# Design review: a nanobody against a phage gp6-like connector protein

The target was a phage gp6-like head-tail connector protein from Eubacteriales, possibly one domain of it. All structures and binding effects described here came from computation, and none was measured in a laboratory.

Target sequence: MENILSEVKLSLGLSSSDKDELLLSLIGRWAQRVLNHINEKQLPAELEYIVTELTIARYNQLGSEGLNSENSDGVNISYNTNLLSLYTKDLDKWIKDNKTQSNSRVRMRLI

Starting nanobody: QVQLQESGGGLVQAGGSLRLSCAASGNPFSLVLLGWYRQAPGKEREFVAAILNSGTTFYADSVKGRFTISRDNAKNTVYLQMNSLKPEDTAVYYCASFDSGYWGQGTQVTVSS

Predicted starting complex, target first:
Amino acid sequence: MENILSEVKLSLGLSSSDKDELLLSLIGRWAQRVLNHINEKQLPAELEYIVTELTIARYNQLGSEGLNSENSDGVNISYNTNLLSLYTKDLDKWIKDNKTQSNSRVRMRLI
Amino acid sequence: QVQLQESGGGLVQAGGSLRLSCAASGNPFSLVLLGWYRQAPGKEREFVAAILNSGTTFYADSVKGRFTISRDNAKNTVYLQMNSLKPEDTAVYYCASFDSGYWGQGTQVTVSS
């Protein structure tokens, strides 16, 4: 039961459609980046939570960047930090479990 | 980078049906989340439906049960089947790539009462 948009809106306390276009844009971009990382063409259902969590985080980050000068009080904490890097271990584990079979798939490298 | 071409709009009686199509092309990672929004005269743009390349669908509450979004990944074509149309569905419907921020020229849907 994984309507990403519904879960994001629930977490953000949003009940209207006012932000749906923005949220779907963020969802699409995070899904694209996850797919790039795992080198796949379809977003696996078991990784949808990552897109959900990244969307929530980015939405909150955007709110901070534009709305409250107090949050920028001498702090240049980059809300532009690569949020995807927070999930590298999860993504690499998914890759290990789903693409690299432990007994067979060794890629030769030229040295 | 992304090209989106809508078709299938027109005039239809209330209770009727239309099917919109969107031919999409470009970088495959810009075609991950495709869908539709609409804008009626004097109103804000409104999300209608979207579909991931995995097949996961999203619908606005106002169209659930009446509209069905689908896609053919081999053709990169997205479809919106609109049934039980109401006058309040009258709008310009835009195909969108939500992951890239591009949208098409729009197709007019007019539902007469």

Residues are numbered sequentially along each chain, without an antibody numbering scheme.

The starting design lay along a target helix that ran from D20 through L35. From CDR1, F29 and V32 rested on the target's Q32 and L35, while L33 covered L24, I27 and G28. From CDR3, F98 met L24 and D99 met G28. The framework joined in, with F47 against the target's D20 and L24 and R45 in a salt bridge with E21.

CDR2 reached beyond this helix. N53 hydrogen-bonded to the backbone of the target's K41, T56 hydrogen-bonded to E48, and F58 lay against N3, I4 and L5. Each step changed the best design so far, called the incumbent, and was compared with it.

## 1. L33E/L52F

Computationally, the binder carrying L33E/L52F bound far less well than the incumbent. It had no reliable pose, so its new contacts were unknown. L33 had covered the target's L24, I27 and G28, where a glutamate would probably bury an unpaired charge. L52 in CDR2 had only grazed I4, A31 and L43, and phenylalanine may have been too bulky there.

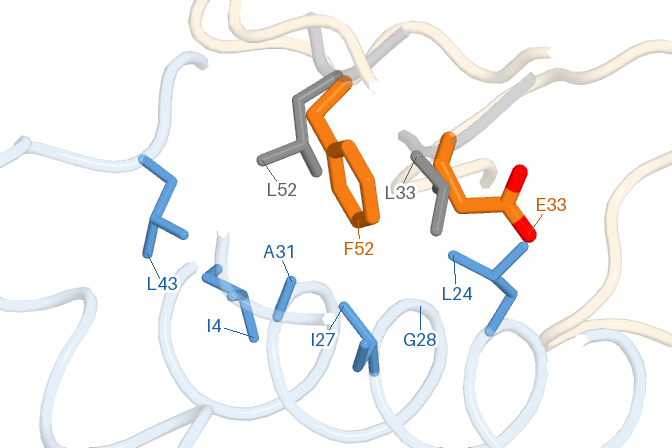
L33E/L52F is overlaid on the earlier pose near target I4, L24, I27, G28, A31 and L43, with old side chains gray, new ones orange and target residues blue. Each close-up shows one of several predicted models, with close polar atoms joined by dashes; the text goes by what most predictions agree on, which may be fewer bonds.

## 2. L52N/F98V

The prediction was that L52N/F98V greatly weakened binding, and the model could not place the variant with confidence. Valine probably lacked the reach of the F98 ring toward the target's L24, while asparagine at 52 put a polar amide near nonpolar target side chains. Either could have been responsible.

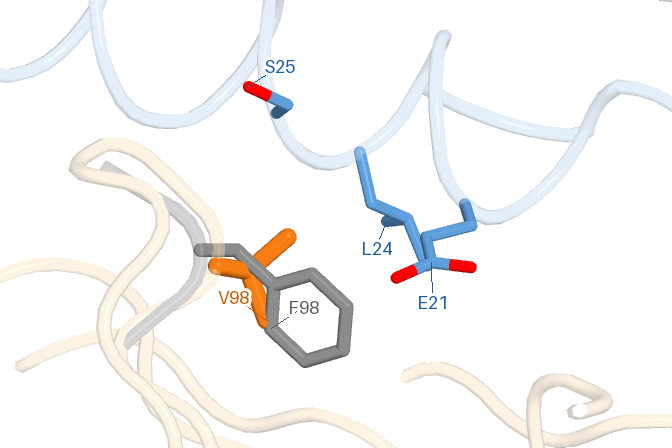
F98V is superimposed on the earlier pose beside target E21, L24 and S25.

## 3. F98N

For the F98N variant, the predicted strength of binding shrank sharply. This single change was enough to leave the pose uncertain. A small polar amide is a poor substitute for a ring against leucine, which suggested that the target's L24 needed a broad hydrophobic partner at binder position 98.

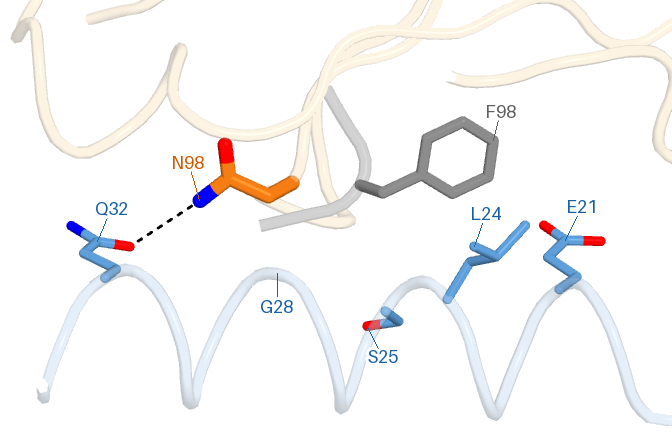
F98N is shown with target E21, L24, S25, G28 and Q32.

## 4. L33I/L52I

With L33I/L52I in place, modelled binding was much weaker than for the incumbent, and no dependable pose emerged. Both changes preserved size and hydrophobicity but moved the side-chain branch closer to the backbone. Shape therefore seemed to matter, whether at 33 against the target helix or at 52 on the margin of the contact.

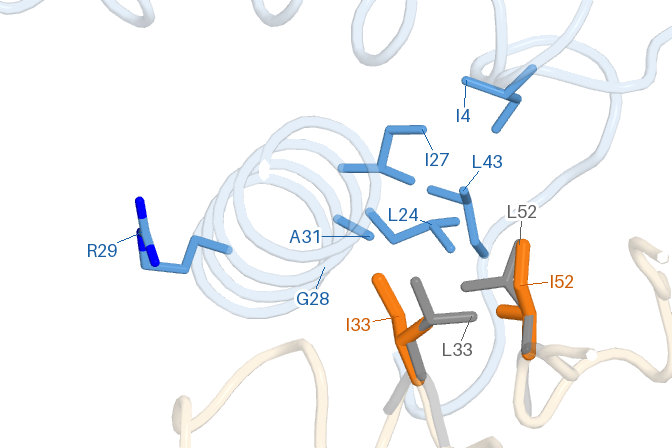
L33I/L52I is laid onto the earlier pose among target I4, L24, I27, G28, A31 and L43.

## 5. L33Q/D99W

In the calculations, the L33Q/D99W binder compared unfavorably with the incumbent and lacked a trustworthy pose. L33 and D99 had both touched the target's G28, where the absence of a side chain lets a partner come close to the helix. Glutamine may have weakened the nonpolar contact, or tryptophan may have crowded that close approach.

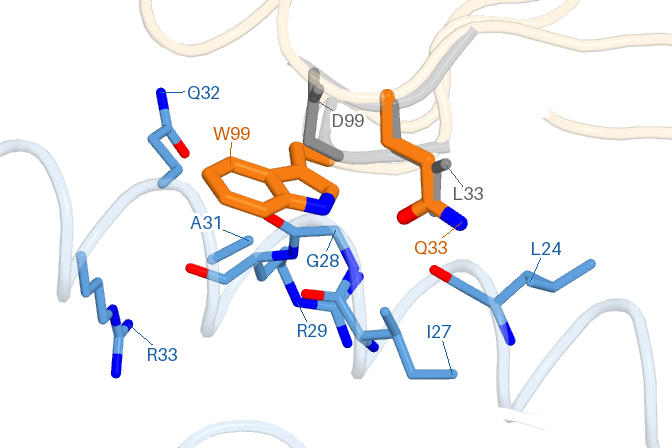
L33Q/D99W is overlaid on the earlier pose near target L24, I27, G28, R29 and Q32.

## 6. F29A/L33R

F29A/L33R was expected to weaken binding greatly, and its placement was unresolved. Alanine removed the ring that had lain on the target's Q32, L35 and N36. Arginine brought a long, charged side chain to the nonpolar patch at L24 and I27. That mismatch was a plausible cause, but the step did not separate the two changes.

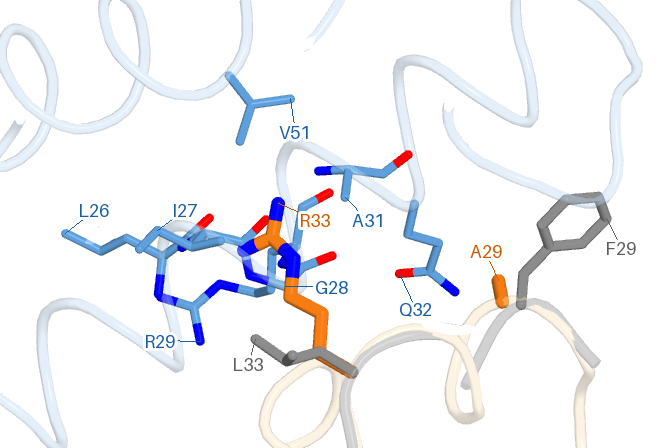
F29A/L33R is superimposed on the earlier pose with target I27, G28, R29, A31 and Q32.

## 7. F29Y

For the F29Y variant, the predicted strength of binding grew. Tyrosine kept the backbone hydrogen bond to the target's Q32 and the contacts with Q32, L35 and N36, and added a hydrogen bond to N39. The new hydroxyl apparently found a polar partner without disturbing the ring. This design became the incumbent.

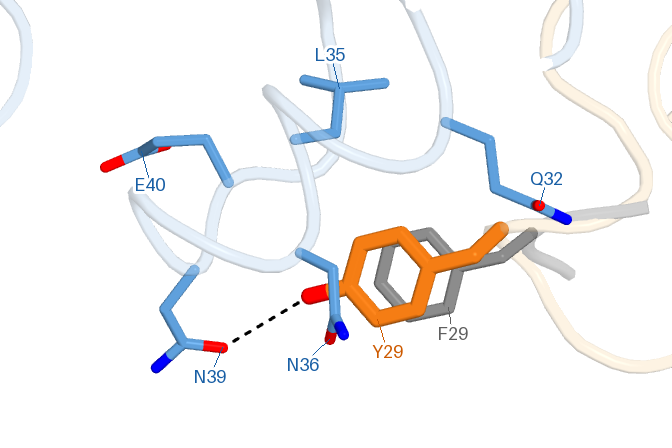
F29Y is shown beside target Q32, L35, N36, N39 and E40.

## 8. N53S

With N53S in place, computed binding was weaker than for the incumbent. In the incumbent, N53 hydrogen-bonded to the target backbone at K41 and L43 and leaned on Q42. Serine kept all of these contacts, so they did not explain the loss. The shorter side chain may have made the same bonds with poorer geometry.

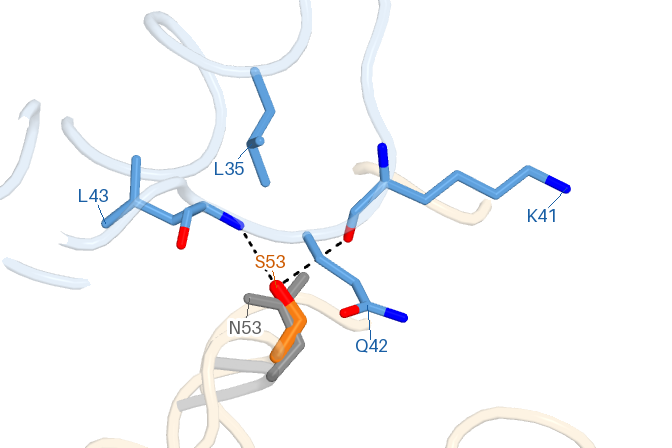
N53S is shown with target L35, K41, Q42 and L43.

## 9. L33F/F98N

Computationally, the binder carrying L33F/F98N fared far worse than the incumbent, with no settled pose. Both original residues had rested on the target's L24. F98N had already been damaging alone, so this step said little about phenylalanine at 33, except that a ring there did not make up for the one removed from 98.

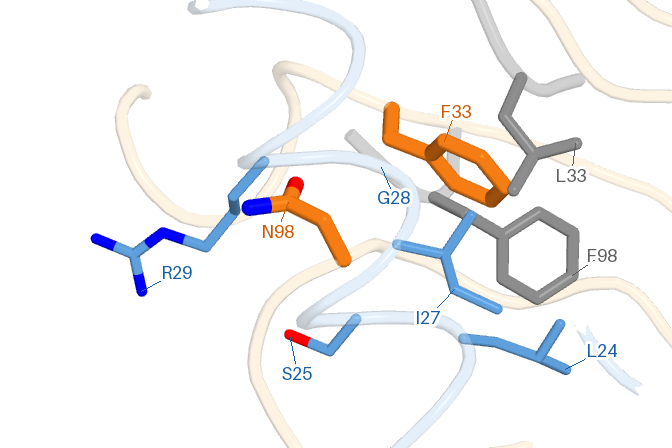
L33F/F98N is shown against target L24, S25, I27, G28 and R29.

## 10. L52I/T56A

The prediction was that L52I/T56A weakened binding severely, and the model gave no reliable arrangement. Alanine lacked the hydroxyl through which T56 could bond to the target's E48. Isoleucine reshaped position 52, which had been lightly touching I4, A31, L43 and E48. L52I had also been part of step 4, but neither step isolated it.

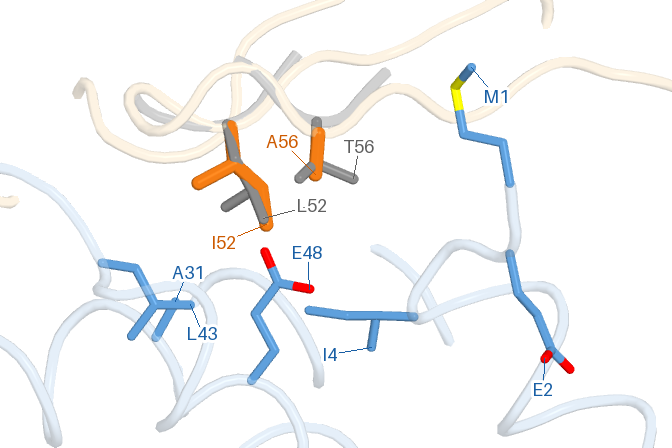
L52I/T56A is shown near target I4, A31, L43 and E48.

## 11. N53V

For the N53V variant, the expected strength of binding fell steeply and the pose became uncertain. A valine side chain cannot form the hydrogen bonds that N53 had made to the backbone of the target's K41 and L43. Together with the milder loss for serine, this suggested that the loop needed a polar partner of suitable length.

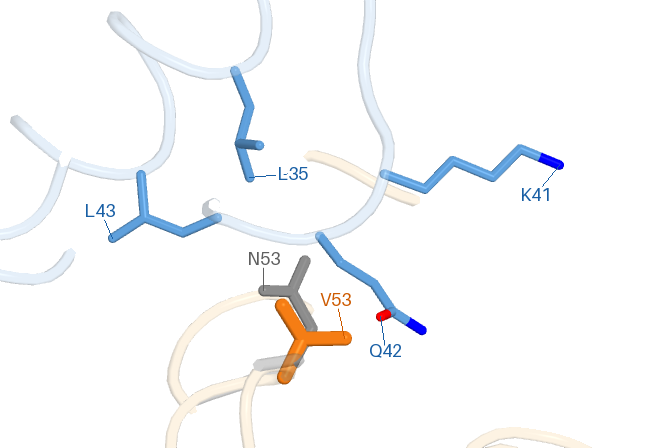
N53V is shown beside target L35, K41, Q42 and L43.

## 12. T56R

With T56R in place, predicted binding was far weaker than for the incumbent. T56 had hydrogen-bonded to the target's E48, and arginine could in principle have paired with that carboxylate. No credible pose was found, however, so the contacts offered no explanation. A complementary charge was evidently not enough in this design.

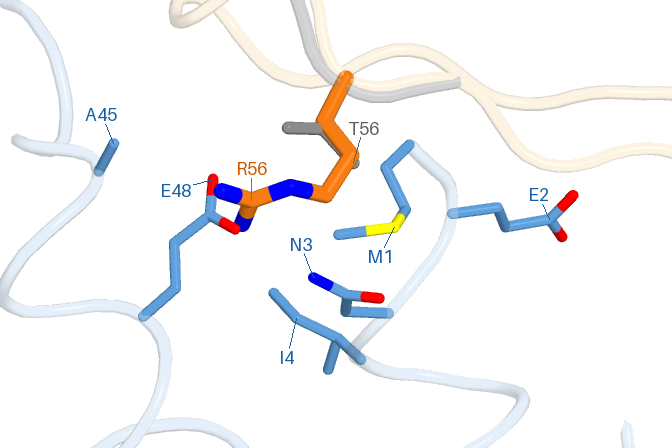
T56R is laid onto the earlier pose near target M1, E2, N3, I4, A45 and E48.

## 13. N53Y

In the model, the binder carrying N53Y bound far less well than the incumbent and could not be positioned confidently. Tyrosine can donate a hydrogen bond, but its hydroxyl lies at the end of a large, rigid ring. It probably could not fit where the compact N53 amide had met the target's K41 to L43 loop.

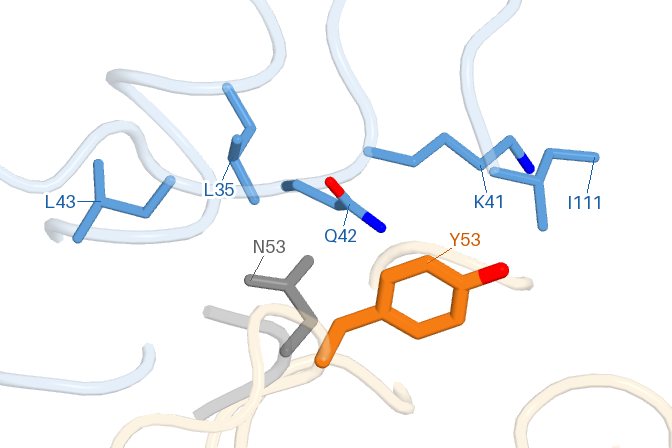
N53Y is shown with target L35, K41, Q42 and L43.

## 14. F58S/Y59D

F58S/Y59D was predicted to weaken binding greatly, leaving no dependable pose. In the incumbent, F58 lay across the target's I4, L5 and L24, a hydrophobic cluster that serine could hardly cover. Its CDR2 neighbor Y59 had no consistent target contact. Losing the F58 ring was the more direct explanation, although aspartate at 59 could have unsettled the nanobody itself.

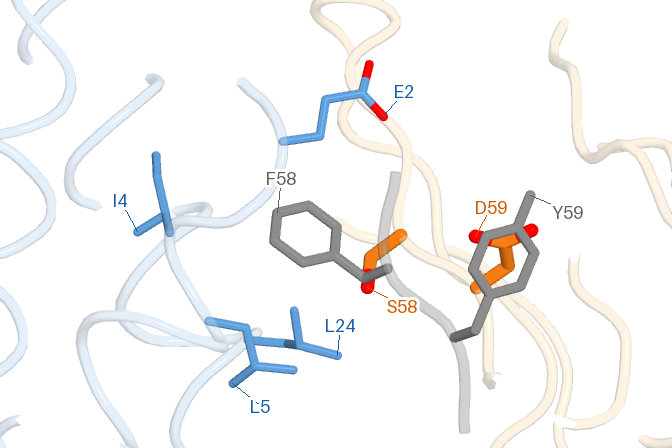
F58S/Y59D is shown near target E2, I4, L5 and L24.

## 15. F98Y/D99N

For the F98Y/D99N variant, the computed strength of binding grew. Y98 kept an aromatic ring on the target's L24. N99 retained the contact with G28, extended it to R29 and formed a hydrogen bond to Q32. Elsewhere, the binder's R45 regained close packing against E21, while L33 lost touch with I27.

The new contacts at 99 suggested that a neutral amide suited this part of the helix, even with the positive R29 nearby, but the gain belonged to the pair. Both changes were carried forward.

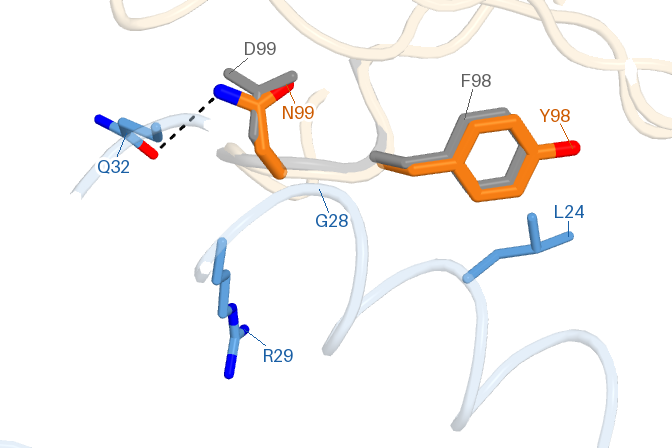
F98Y/D99N is shown against target L24, G28, R29 and Q32.

## 16. Y29S/T56R

With Y29S/T56R in place, predicted binding was stronger than for the incumbent. Y29 had been resting on the target's L35 and N36 and hydrogen-bonding to the backbone of E40. Serine gave up those contacts and kept only the backbone hydrogen bond to Q32. R56 replaced threonine's hydrogen bond to E48 with a salt bridge.

T56R alone had been very unfavorable in step 12, so its effect appeared to depend on the rest of the binder. The smaller residue at 29 or the altered CDR3 may have let arginine settle against E48. This variant became the incumbent.

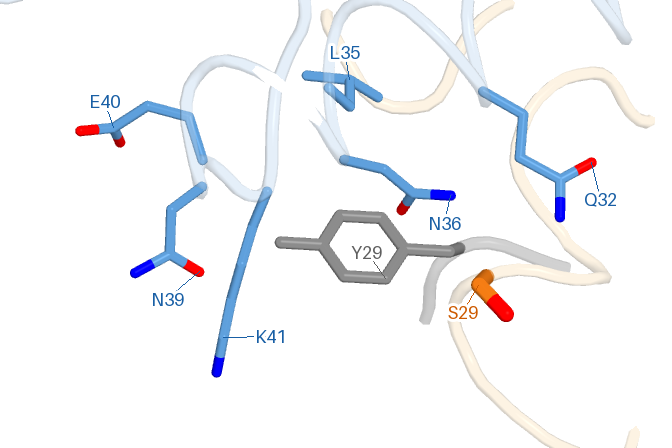
Y29S is shown beside target Q32, L35, N36, N39 and E40.

## 17. N53S/T57E

Computationally, the N53S/T57E binder compared unfavorably with the incumbent. S53 kept the hydrogen bond to the backbone of the target's K41, and E57 in CDR2 only brushed N3, as threonine had. The contacts did not account for the decline, though it agreed with the result for N53S alone.

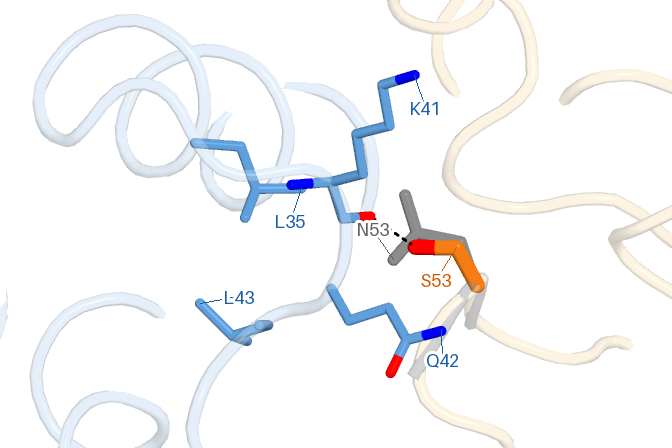
N53S is shown near target L35, K41, Q42 and L43.

## 18. R56T/Y98F

The prediction was that R56T/Y98F, which restored two starting residues, weakened binding. The salt bridge with the target's E48 reverted to a hydrogen bond, F98 still rested on L24, and the binder's F47 lost contact with D20. Losing the charge pair was a likely contributor, but a role for the Y98 hydroxyl could not be excluded.

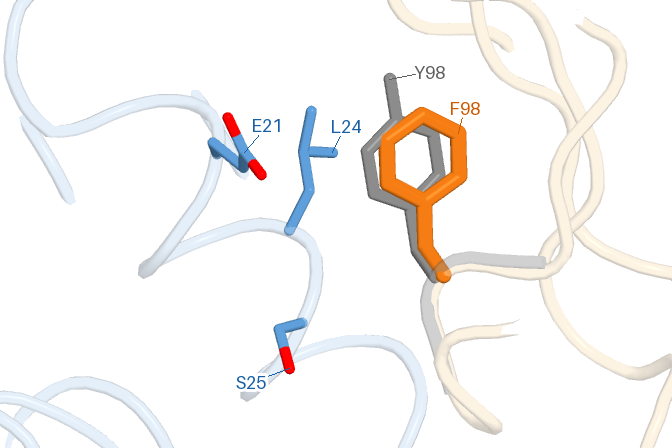
Y98F is shown with target E21, L24 and S25.

## 19. R56K/N99H

For the R56K/N99H variant, the modelled strength of binding shrank drastically, and no reliable pose remained. Lysine kept the positive charge but lacked arginine's flat, multiple-donor group for engaging the target's E48. Histidine put a ring where N99 had fitted against G28 and R29 and bonded to Q32. Either change could have spoiled the fit.

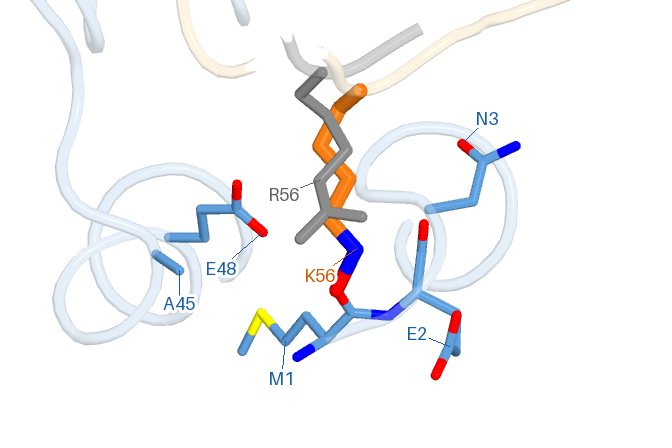
R56K is shown near target M1, E2, N3, A45 and E48.

## The best design and what the target wants

The best design came from step 16 and differed from the start by F29S/T56R/F98Y/D99N. It was predicted to bind far better than the starting nanobody, and its interface was modelled with confidence.

Final sequence: QVQLQESGGGLVQAGGSLRLSCAASGNPSSLVLLGWYRQAPGKEREFVAAILNSGRTFYADSVKGRFTISRDNAKNTVYLQMNSLKPEDTAVYYCASYNSGYWGQGTQVTVSS

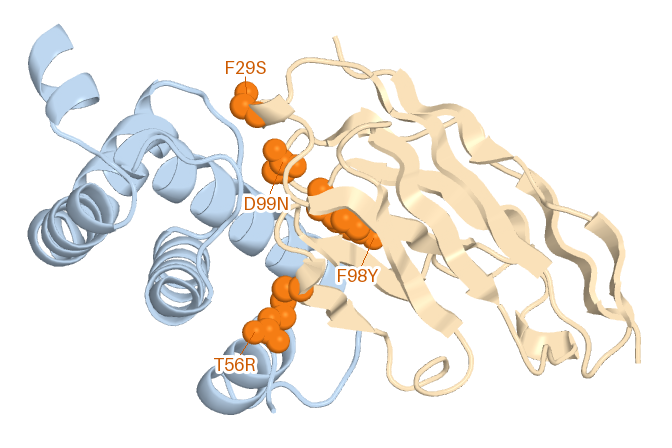
The whole final complex is shown with the target pale blue, the binder pale orange and the side chains that differ from the start as orange spheres.

The predictions favored hydrophobic cover around the target's L24, supplied by the binder's L33, F47, F58 and Y98, with F58 also covering I4 and L5. Position 98 did best with an aromatic ring. Every variant that replaced L33, L52 or F58 lost ground, although each carried a second change. The binder's V32 on A31, Q32 and L35, and its R45 paired with E21, were part of the final interface but were never varied.

Around that center, the predictions favored closely fitted polar groups: asparagine at 53 for the target's K41 backbone, and asparagine at 99, alongside Y98, for Q32. Arginine at 56 paired with E48, but was favorable only in the company of S29, Y98 and N99. Position 29 kept its backbone bond to Q32 as phenylalanine, tyrosine or serine, and needed no ring in the best design.

The predictions argued against small or charged replacements around L24, against serine, valine or tyrosine at 53 and, more tentatively, against rings at 99. Even conservative swaps such as leucine to isoleucine or arginine to lysine appeared only in variants with much weaker predicted binding, so similar chemistry was no assurance of a similar fit.